Scientist: How can a helical binder cover exposed hydrophobic side chains on a β-sheet while satisfying the polar backbone and charges around them? That is the problem posed by this DUF493 domain-containing protein from Gammaproteobacteria.

The target is: MHLNEELWEFPCEFPLKVMGPSEAPLQTIFGAIINKYLPEFDPSTLGIKKSRTGKHQSVTATLWVTDKKQVLGLYEDLAAHQENSSDISLVL

The 87-residue starting minibinder is: SEEEEEEEEEEIMNLKKDMKSYIKLMAKNNPELTEKIIKKIENLVDKAIDILRAFYNDDDDLSEIFVKKLRQFVIREAEKELAKASQ

In silico complex, binder last:
């Protein structure tokens, strides 16, 4: 109910973006979390961009999700990591 | 462009208005709880915007997807704070 399930018609493409300091191992962190829910996902396909000054990085995935439990799990695990480290500044 | 900046500022302002209304409703009009959560979420929104603008002149900013994702972000963070308050 709280994720506004009206906007989700599964299966669907789900864009997800994780941002943090450039020195953080975000590709590894994000890839591992994705693989927990989508074991066939290849983390080397993650799109990585640096901010204008190089201080921030943005790691983007476009995931094929089949139910809301995958989406909820991805957000919950990313939030847990964000609470326990300085690796993640923003999850969109 | 100047037009895109004005649209973006208006959408951010509308997001903040919608956020405050949502938080008031979910906090059951408890003014102390509402004020605490609004202040925290506004700070998170401002930080999020600063981070997104650090990629200015990059493909990642200035899209309708950005505003939609930011609205979803606000809802998720507000729900976390409401859950903590009910703990």
């Amino acid at each position: 109910m709280h994720l506004n399930e009206e906007l989700w018609e599964f299966p669907c493409e789900f864009p997800l973006k994780v941002m943090g300091p450039s020195e953080a191992p975000l590709q590894t962190i994000f890839g591992a979390i994705i693989n927990k829910y989508l074991p066939e996902f290849d983390p080397s396909t993650l799109g990585i961009k640096k901010s204008r000054t190089g201080k921030h990085q943005s790691v983007t995935a476009t995931l094929w999700v089949t139910d809301k439990k995958q989406v909820l799990g991805l957000y919950e695990d990313l939030a847990a990591h964000q609470e326990n480290s300085s690796d993640i500044s923003l999850v969109l | 462009s100047e037009e895109e900046e004005e649209e973006e500022e208006e959408e951010i302002m509308n997001l903040k208005k919608d956020m405050k209304s949502y938080i008031k409703l979910m906090a059951k009009n408890n003014p102390e709880l509402t004020e605490k959560i609004i202040k925290k979420i506004e700070n998170l929104v401002d930080k999020a915007i600063d981070i997104l603008r650090a990629f200015y002149n990059d493909d990642d900013d200035l899209s309708e997807i950005f505003v939609k994702k930011l609205r979803q972000f606000v809802i998720r963070e507000a729900e976390k704070e409401l859950a903590k308050a009910s703990q």

Colleague: All structures and binding outcomes here are predictions, with no experimental support. Initially, the binder's second and third helices lie against target Met19, Leu90 and Leu92.

Scientist: Is Glu79Arg + Lys84Arg in the binder expected to increase affinity?

Colleague: No change is expected. In the third helix, Arg79 gains a salt bridge to target Glu5, while position 84 loses one to target Glu83. The two may cancel, and the starting sequence remains the working design.

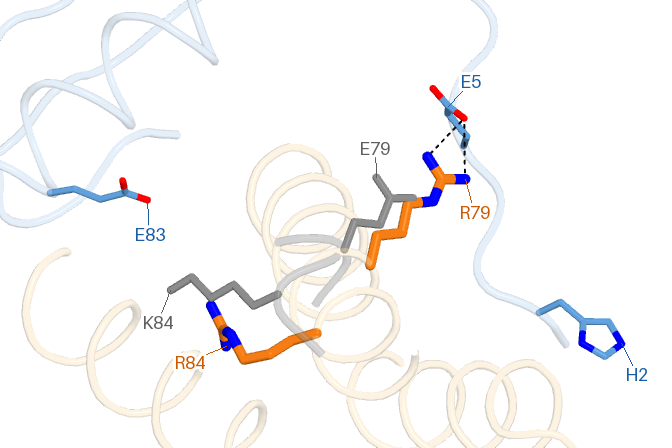
Glu79Arg + Lys84Arg near target Glu5 and Glu83, with old side chains gray, new ones orange and target residues blue. Throughout, dashed lines are the polar contacts of just the one model drawn; the text goes by what most predictions agree on, which may be fewer bonds.

Scientist: Could Asp59Glu + Lys69His give a tighter hold?

Colleague: No, a looser hold is predicted, with no reliable placement. Loop residue Asp59 pairs with target Lys49, while Lys69, in the third helix, hydrogen-bonds to target Pro15's backbone and rests against target Leu92. Histidine may lack that reach, though either change could be responsible.

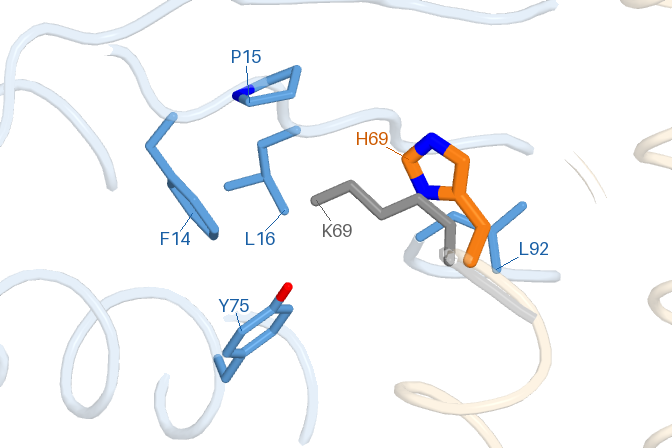
Lys69His laid onto the earlier design's pose, near target Pro15 and Leu92.

Scientist: With Phe55Tyr + Tyr56Ile + Asp60Asn, is binding tightened or loosened?

Colleague: Loosened, by the look of the prediction, and the pose is uncertain. Phe55, ending the second helix, nestles among target Met19, Lys50, Ser51 and residues 56 to 58. The other two positions, in the loop, contribute little contact, so I suspect the added hydroxyl.

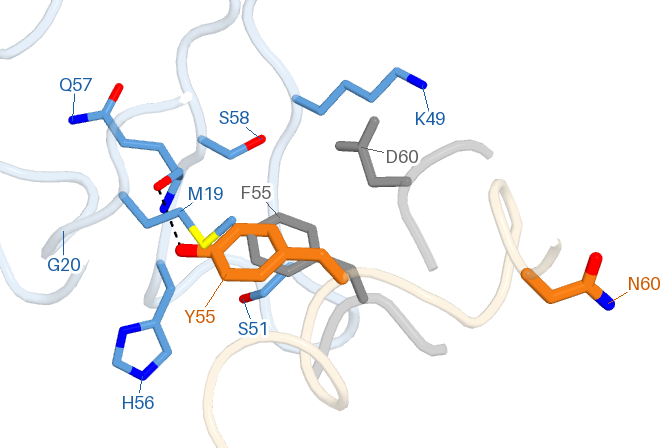
Phe55Tyr and Asp60Asn, with target Met19, Lys49 and His56.

Scientist: Should Phe55Asp + Lys68Asp raise affinity?

Colleague: No; a large decrease is expected, without a dependable pose. Lys68, in the third helix, has no lasting target contact. The likelier cost is replacing a well-packed ring with a small carboxylate that prefers water.

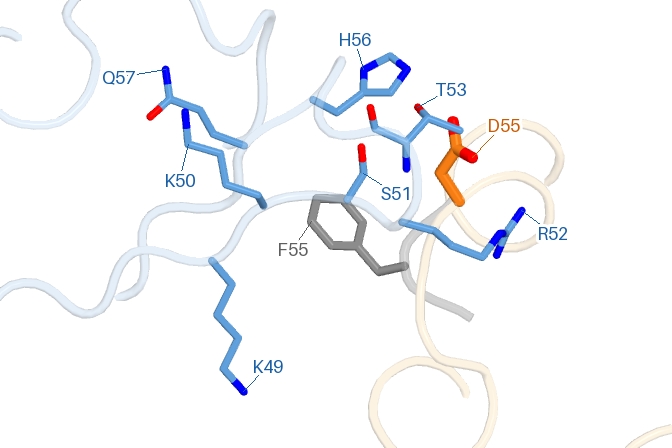
Phe55Asp laid onto the earlier design's pose, near target Lys50, Ser51 and His56.

Scientist: Might Ile51Lys + Ala54Pro strengthen the grip?

Colleague: No, the predicted grip is far weaker and the placement unresolved. In the second helix, Ile51 covers target Met19 and Leu90, and Ala54 makes a backbone hydrogen bond with target Arg52. Lysine brings charge to a greasy patch, and proline could distort that backbone.

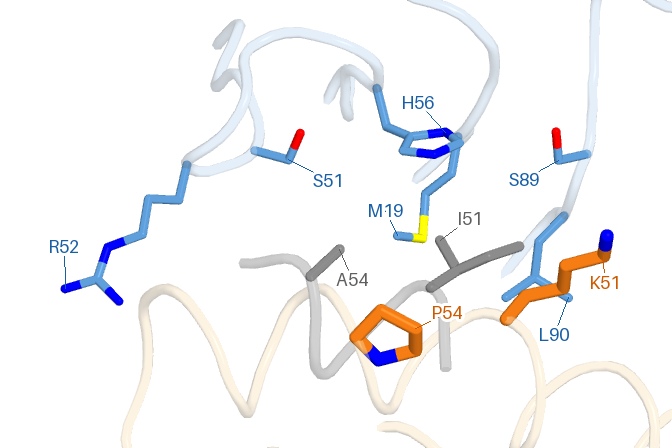
Ile51Lys + Ala54Pro, with target Met19, Arg52 and Leu90.

Scientist: Does Phe55Ser + Asp58Glu tighten or loosen binding?

Colleague: It loosens greatly in the model, leaving no trustworthy pose. Loop residue Asp58 only grazes target Lys49 and Lys50, whereas serine would leave most of Phe55's space empty. The working design is still the original.

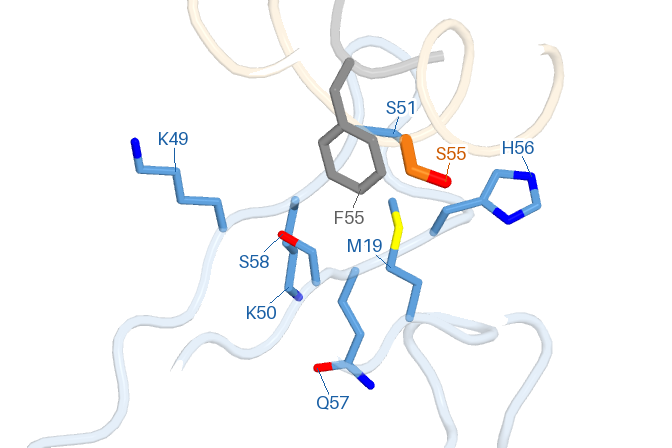
Phe55Ser, with target Met19, Ser51 and His56.

Scientist: Is higher affinity expected from Leu33Val + Leu52Val + Ala54Glu?

Colleague: Yes, an increase is expected, making this the working design. All three sit in the second helix, with position 33 off the interface. Glu54 keeps the backbone bond to target Arg52 and adds a hydrogen bond to target His56. Val52 keeps target Met19 but gives up target Leu92, which binder Phe66 now covers. Binder Arg53 loses its bond to target Arg52. The new histidine contact may help, but no change is isolated.

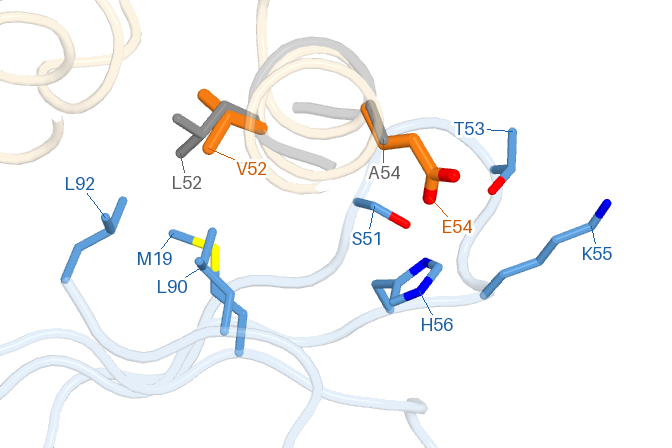
Ala54Glu and Leu52Val, with target Met19, His56 and Leu92.

Scientist: Could Tyr56Val + Phe73Ser + Lys80Glu improve the hold?

Colleague: No, the modelled hold is looser. In the third helix, Ser73 bonds to target Val91's backbone but abandons Phe73's packing on target Leu90 and Leu92, and binder Arg76 loses its own Val91 bond. Position 56 loses a backbone bond to target Arg52, and position 80 a faint contact. Polar gains elsewhere apparently cannot compensate.

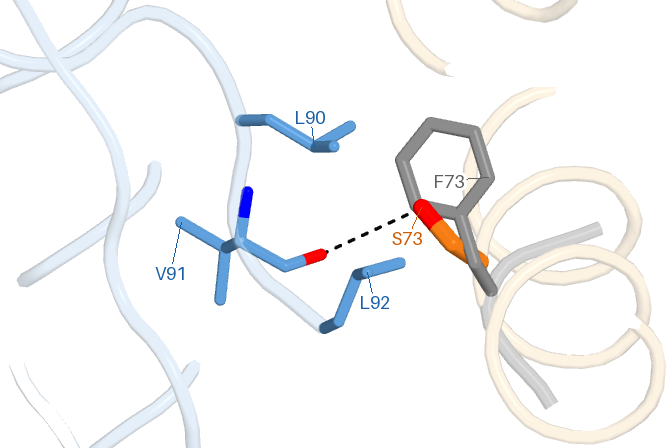
Phe73Ser beside target Leu90, Val91 and Leu92.

Scientist: With Ile51Leu + Ile75Val, which way does binding move?

Colleague: It is predicted to tighten, and this becomes the working design. Leu51 retains target Met19 and Leu90 and also reaches target His56. In the third helix, Val75 still touches target Leu3, now joined by binder Val74. Both changes preserve hydrophobic character and plausibly refine the fit.

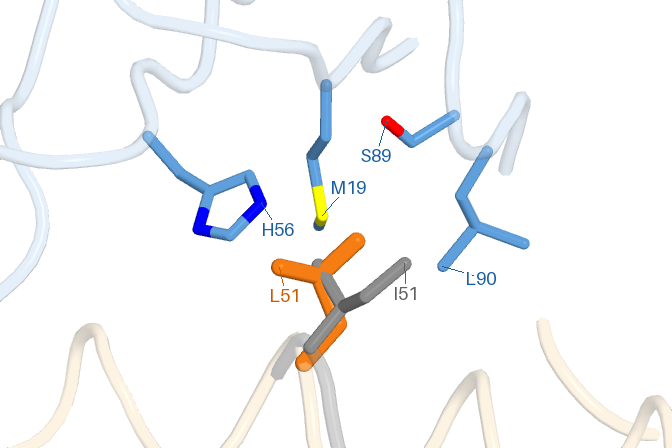
Ile51Leu, with target Met19, His56 and Leu90.

Scientist: Would Leu15Lys + Phe55Leu increase affinity?

Colleague: No; a large decrease is expected, with no settled pose. Leu15, in the first helix, merely brushes target Leu3. Phe55's contacts are extensive, so hydrophobicity alone may be insufficient there without the broad, flat ring.

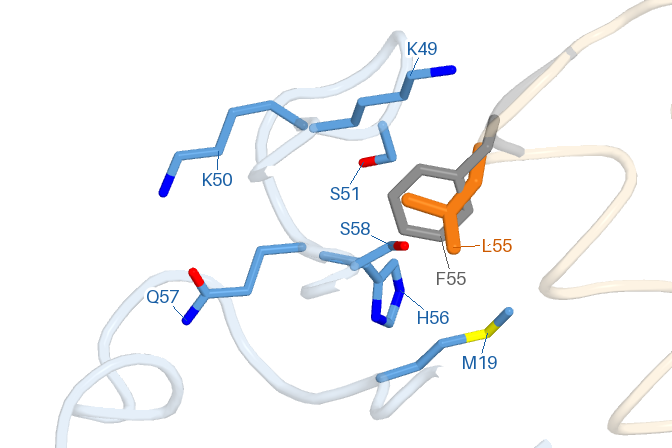
Phe55Leu, with target Met19, Ser51 and His56.

Scientist: Can Lys68Arg + Lys69Met + Arg71Leu secure a firmer hold?

Colleague: No, a much looser one is predicted, and the placement is unreliable. Along the third helix, Lys68 skims target Glu6, Arg71 rests on target Leu3, and Lys69 bonds to target Pro15 and Tyr75. Methionine cannot donate those hydrogen bonds, which may explain part of the loss.

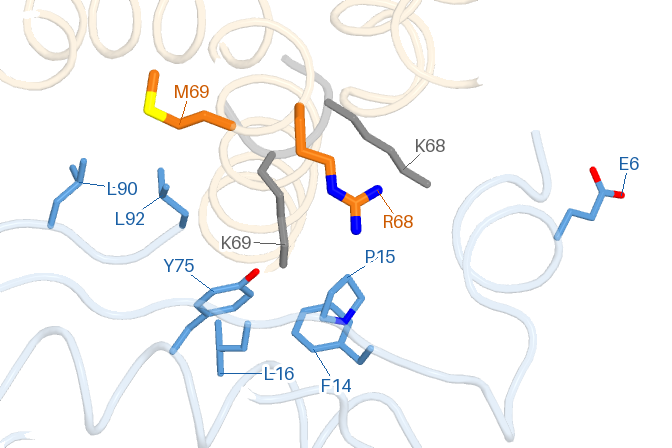
Lys69Met and Lys68Arg, with target Glu6, Pro15 and Tyr75.

Scientist: Is binding tighter or looser with Glu54Gln + Phe55Tyr?

Colleague: Far looser, in the prediction. Tyr55 keeps the ring's contacts and adds a bond to target Gln57's backbone, but Gln54 loses the bonds to target Arg52 and His56, resting on target Ser51 instead. Accommodating the hydroxyl might displace its neighbour, or glutamine may itself fit poorly.

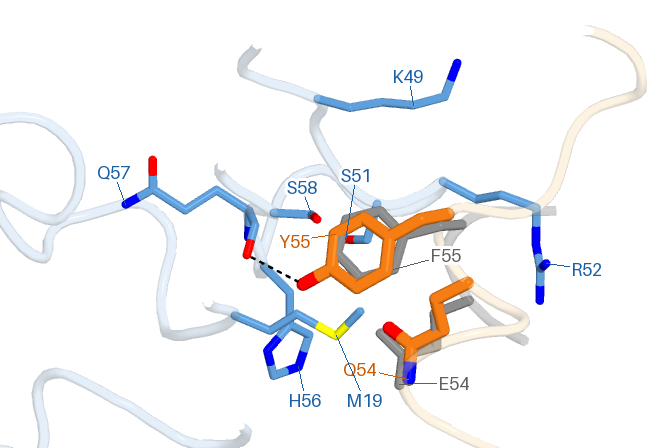
Phe55Tyr and Glu54Gln, with target Arg52, His56 and Gln57.

Scientist: Is Tyr56Met + Gln72Asn expected to boost affinity?

Colleague: No change is expected, so the working design stands. Met56 makes a backbone bond to target Arg52 that Tyr56 currently lacks. In the third helix, the shorter Asn72 keeps the hydrogen bond to target Glu6 but loses packing there, perhaps offsetting the gain.

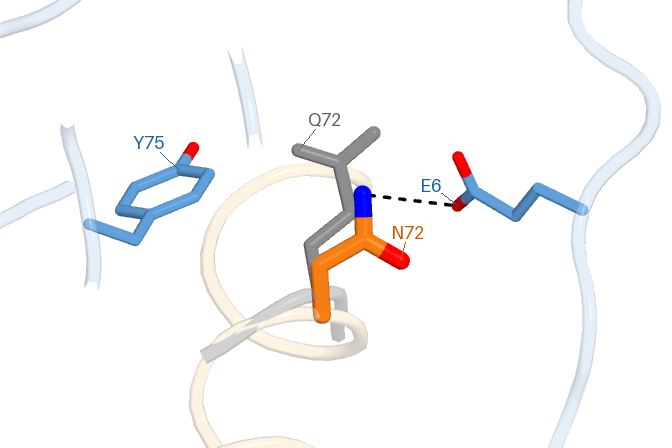
Gln72Asn, with target Glu6 and Tyr75.

Scientist: Could Tyr56Met + Ile65Glu make the hold tighter?

Colleague: Yes, a tighter hold is predicted, and both changes enter the working design. Met56 again bonds through the backbone to target Arg52, which also gains a salt bridge from binder Asp58. Glu65, in the third helix, gives up a marginal contact with target Pro15. Better loop positioning may contribute, but methionine cannot take sole credit, given the previous mutant.

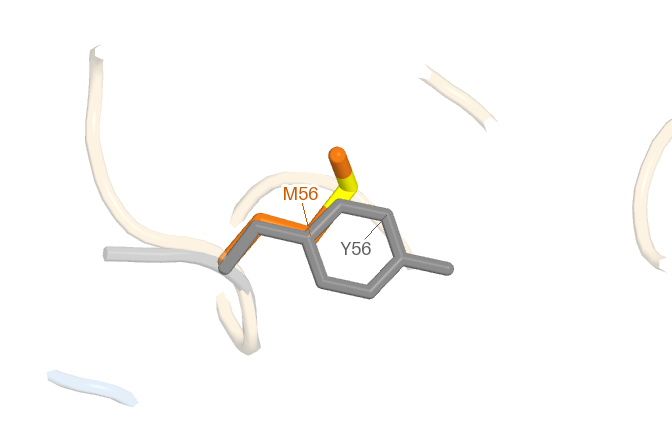
Tyr56Met, with no target residue close enough to be drawn.

Scientist: Does Leu15Trp + Ala48Ser + Lys69Glu strengthen or weaken binding?

Colleague: It weakens sharply in the model, with no credible pose. Tryptophan adds bulk near target Leu3, and serine adds polarity where Ala48, in the second helix, meets target Leu90. Glutamate cannot replace Lys69 as a donor to target Pro15's backbone. Any of these could hurt.

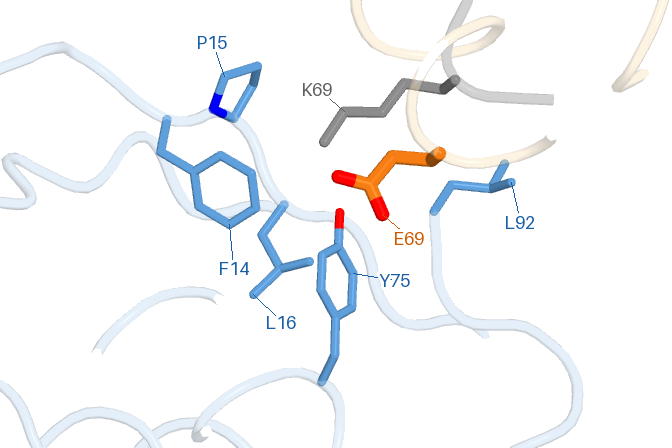
Lys69Glu laid onto the earlier design's pose, near target Pro15 and Tyr75.

Scientist: Should affinity rise with Lys69Met + Phe73His?

Colleague: No; a decrease is expected. Met69 packs against target Pro15, Leu16, Lys17 and Leu92 but loses both hydrogen bonds. His73 keeps the two leucine contacts and bonds to target Val91's backbone, though its ring is more polar. Binder Asp58's salt bridge also disappears. Extra packing seemingly does not replace lysine's amine.

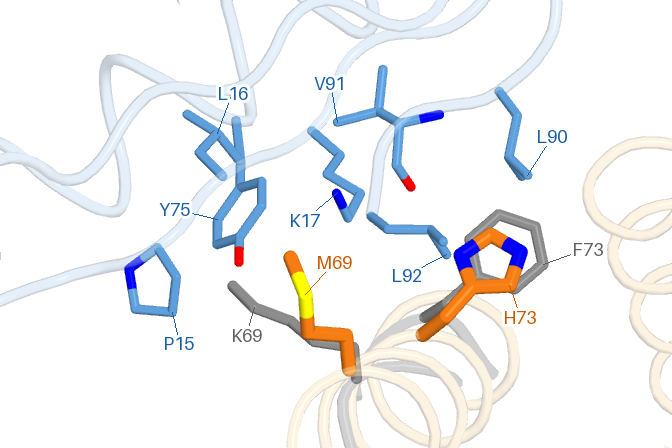
Lys69Met + Phe73His, with target Pro15, Tyr75, Leu90 and Leu92.

Scientist: Which design is best overall?

Colleague: The one carrying Leu33Val + Ile51Leu + Leu52Val + Ala54Glu + Tyr56Met + Ile65Glu + Ile75Val. It is predicted to bind far better than the start, with a confidently modelled interface.

Its sequence is: SEEEEEEEEEEIMNLKKDMKSYIKLMAKNNPEVTEKIIKKIENLVDKAIDLVREFMNDDDDLSEEFVKKLRQFVVREAEKELAKASQ

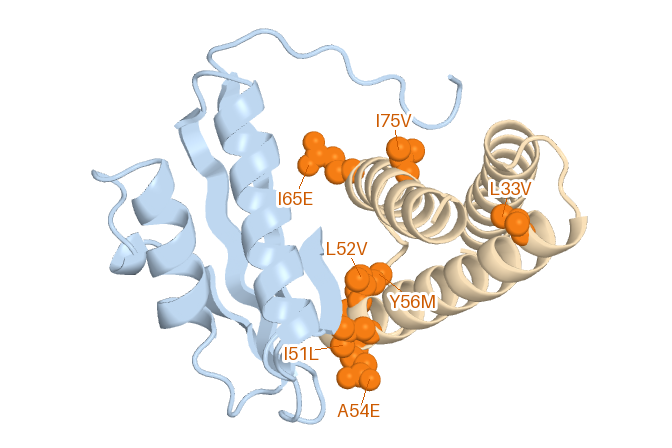
The final complex, with target pale blue, binder pale orange and changed side chains as orange spheres.

Scientist: What does this target want from a binder?

Colleague: The predictions favor hydrophobic cover for target Met19, Leu90 and Leu92 from binder Ala48, Leu51, Val52, Phe66 and Phe73, with Phe55's ring against the strands around target His56. Binder Tyr22, Val74 and Val75 cover target Leu3.

Around that core, they favor well-placed polar groups: Lys69 donating to target Pro15 and Tyr75, Arg76 to target Tyr75 and Val91, and Glu54, Met56's backbone and Asp58 engaging target Arg52 or His56.

They disfavor replacing Phe55 or Lys69, and putting polar side chains at 48, 51 or 73. Those changes always come with others, so the warnings are firmest at 55 and 69, where several different replacements all accompany weaker predicted binding.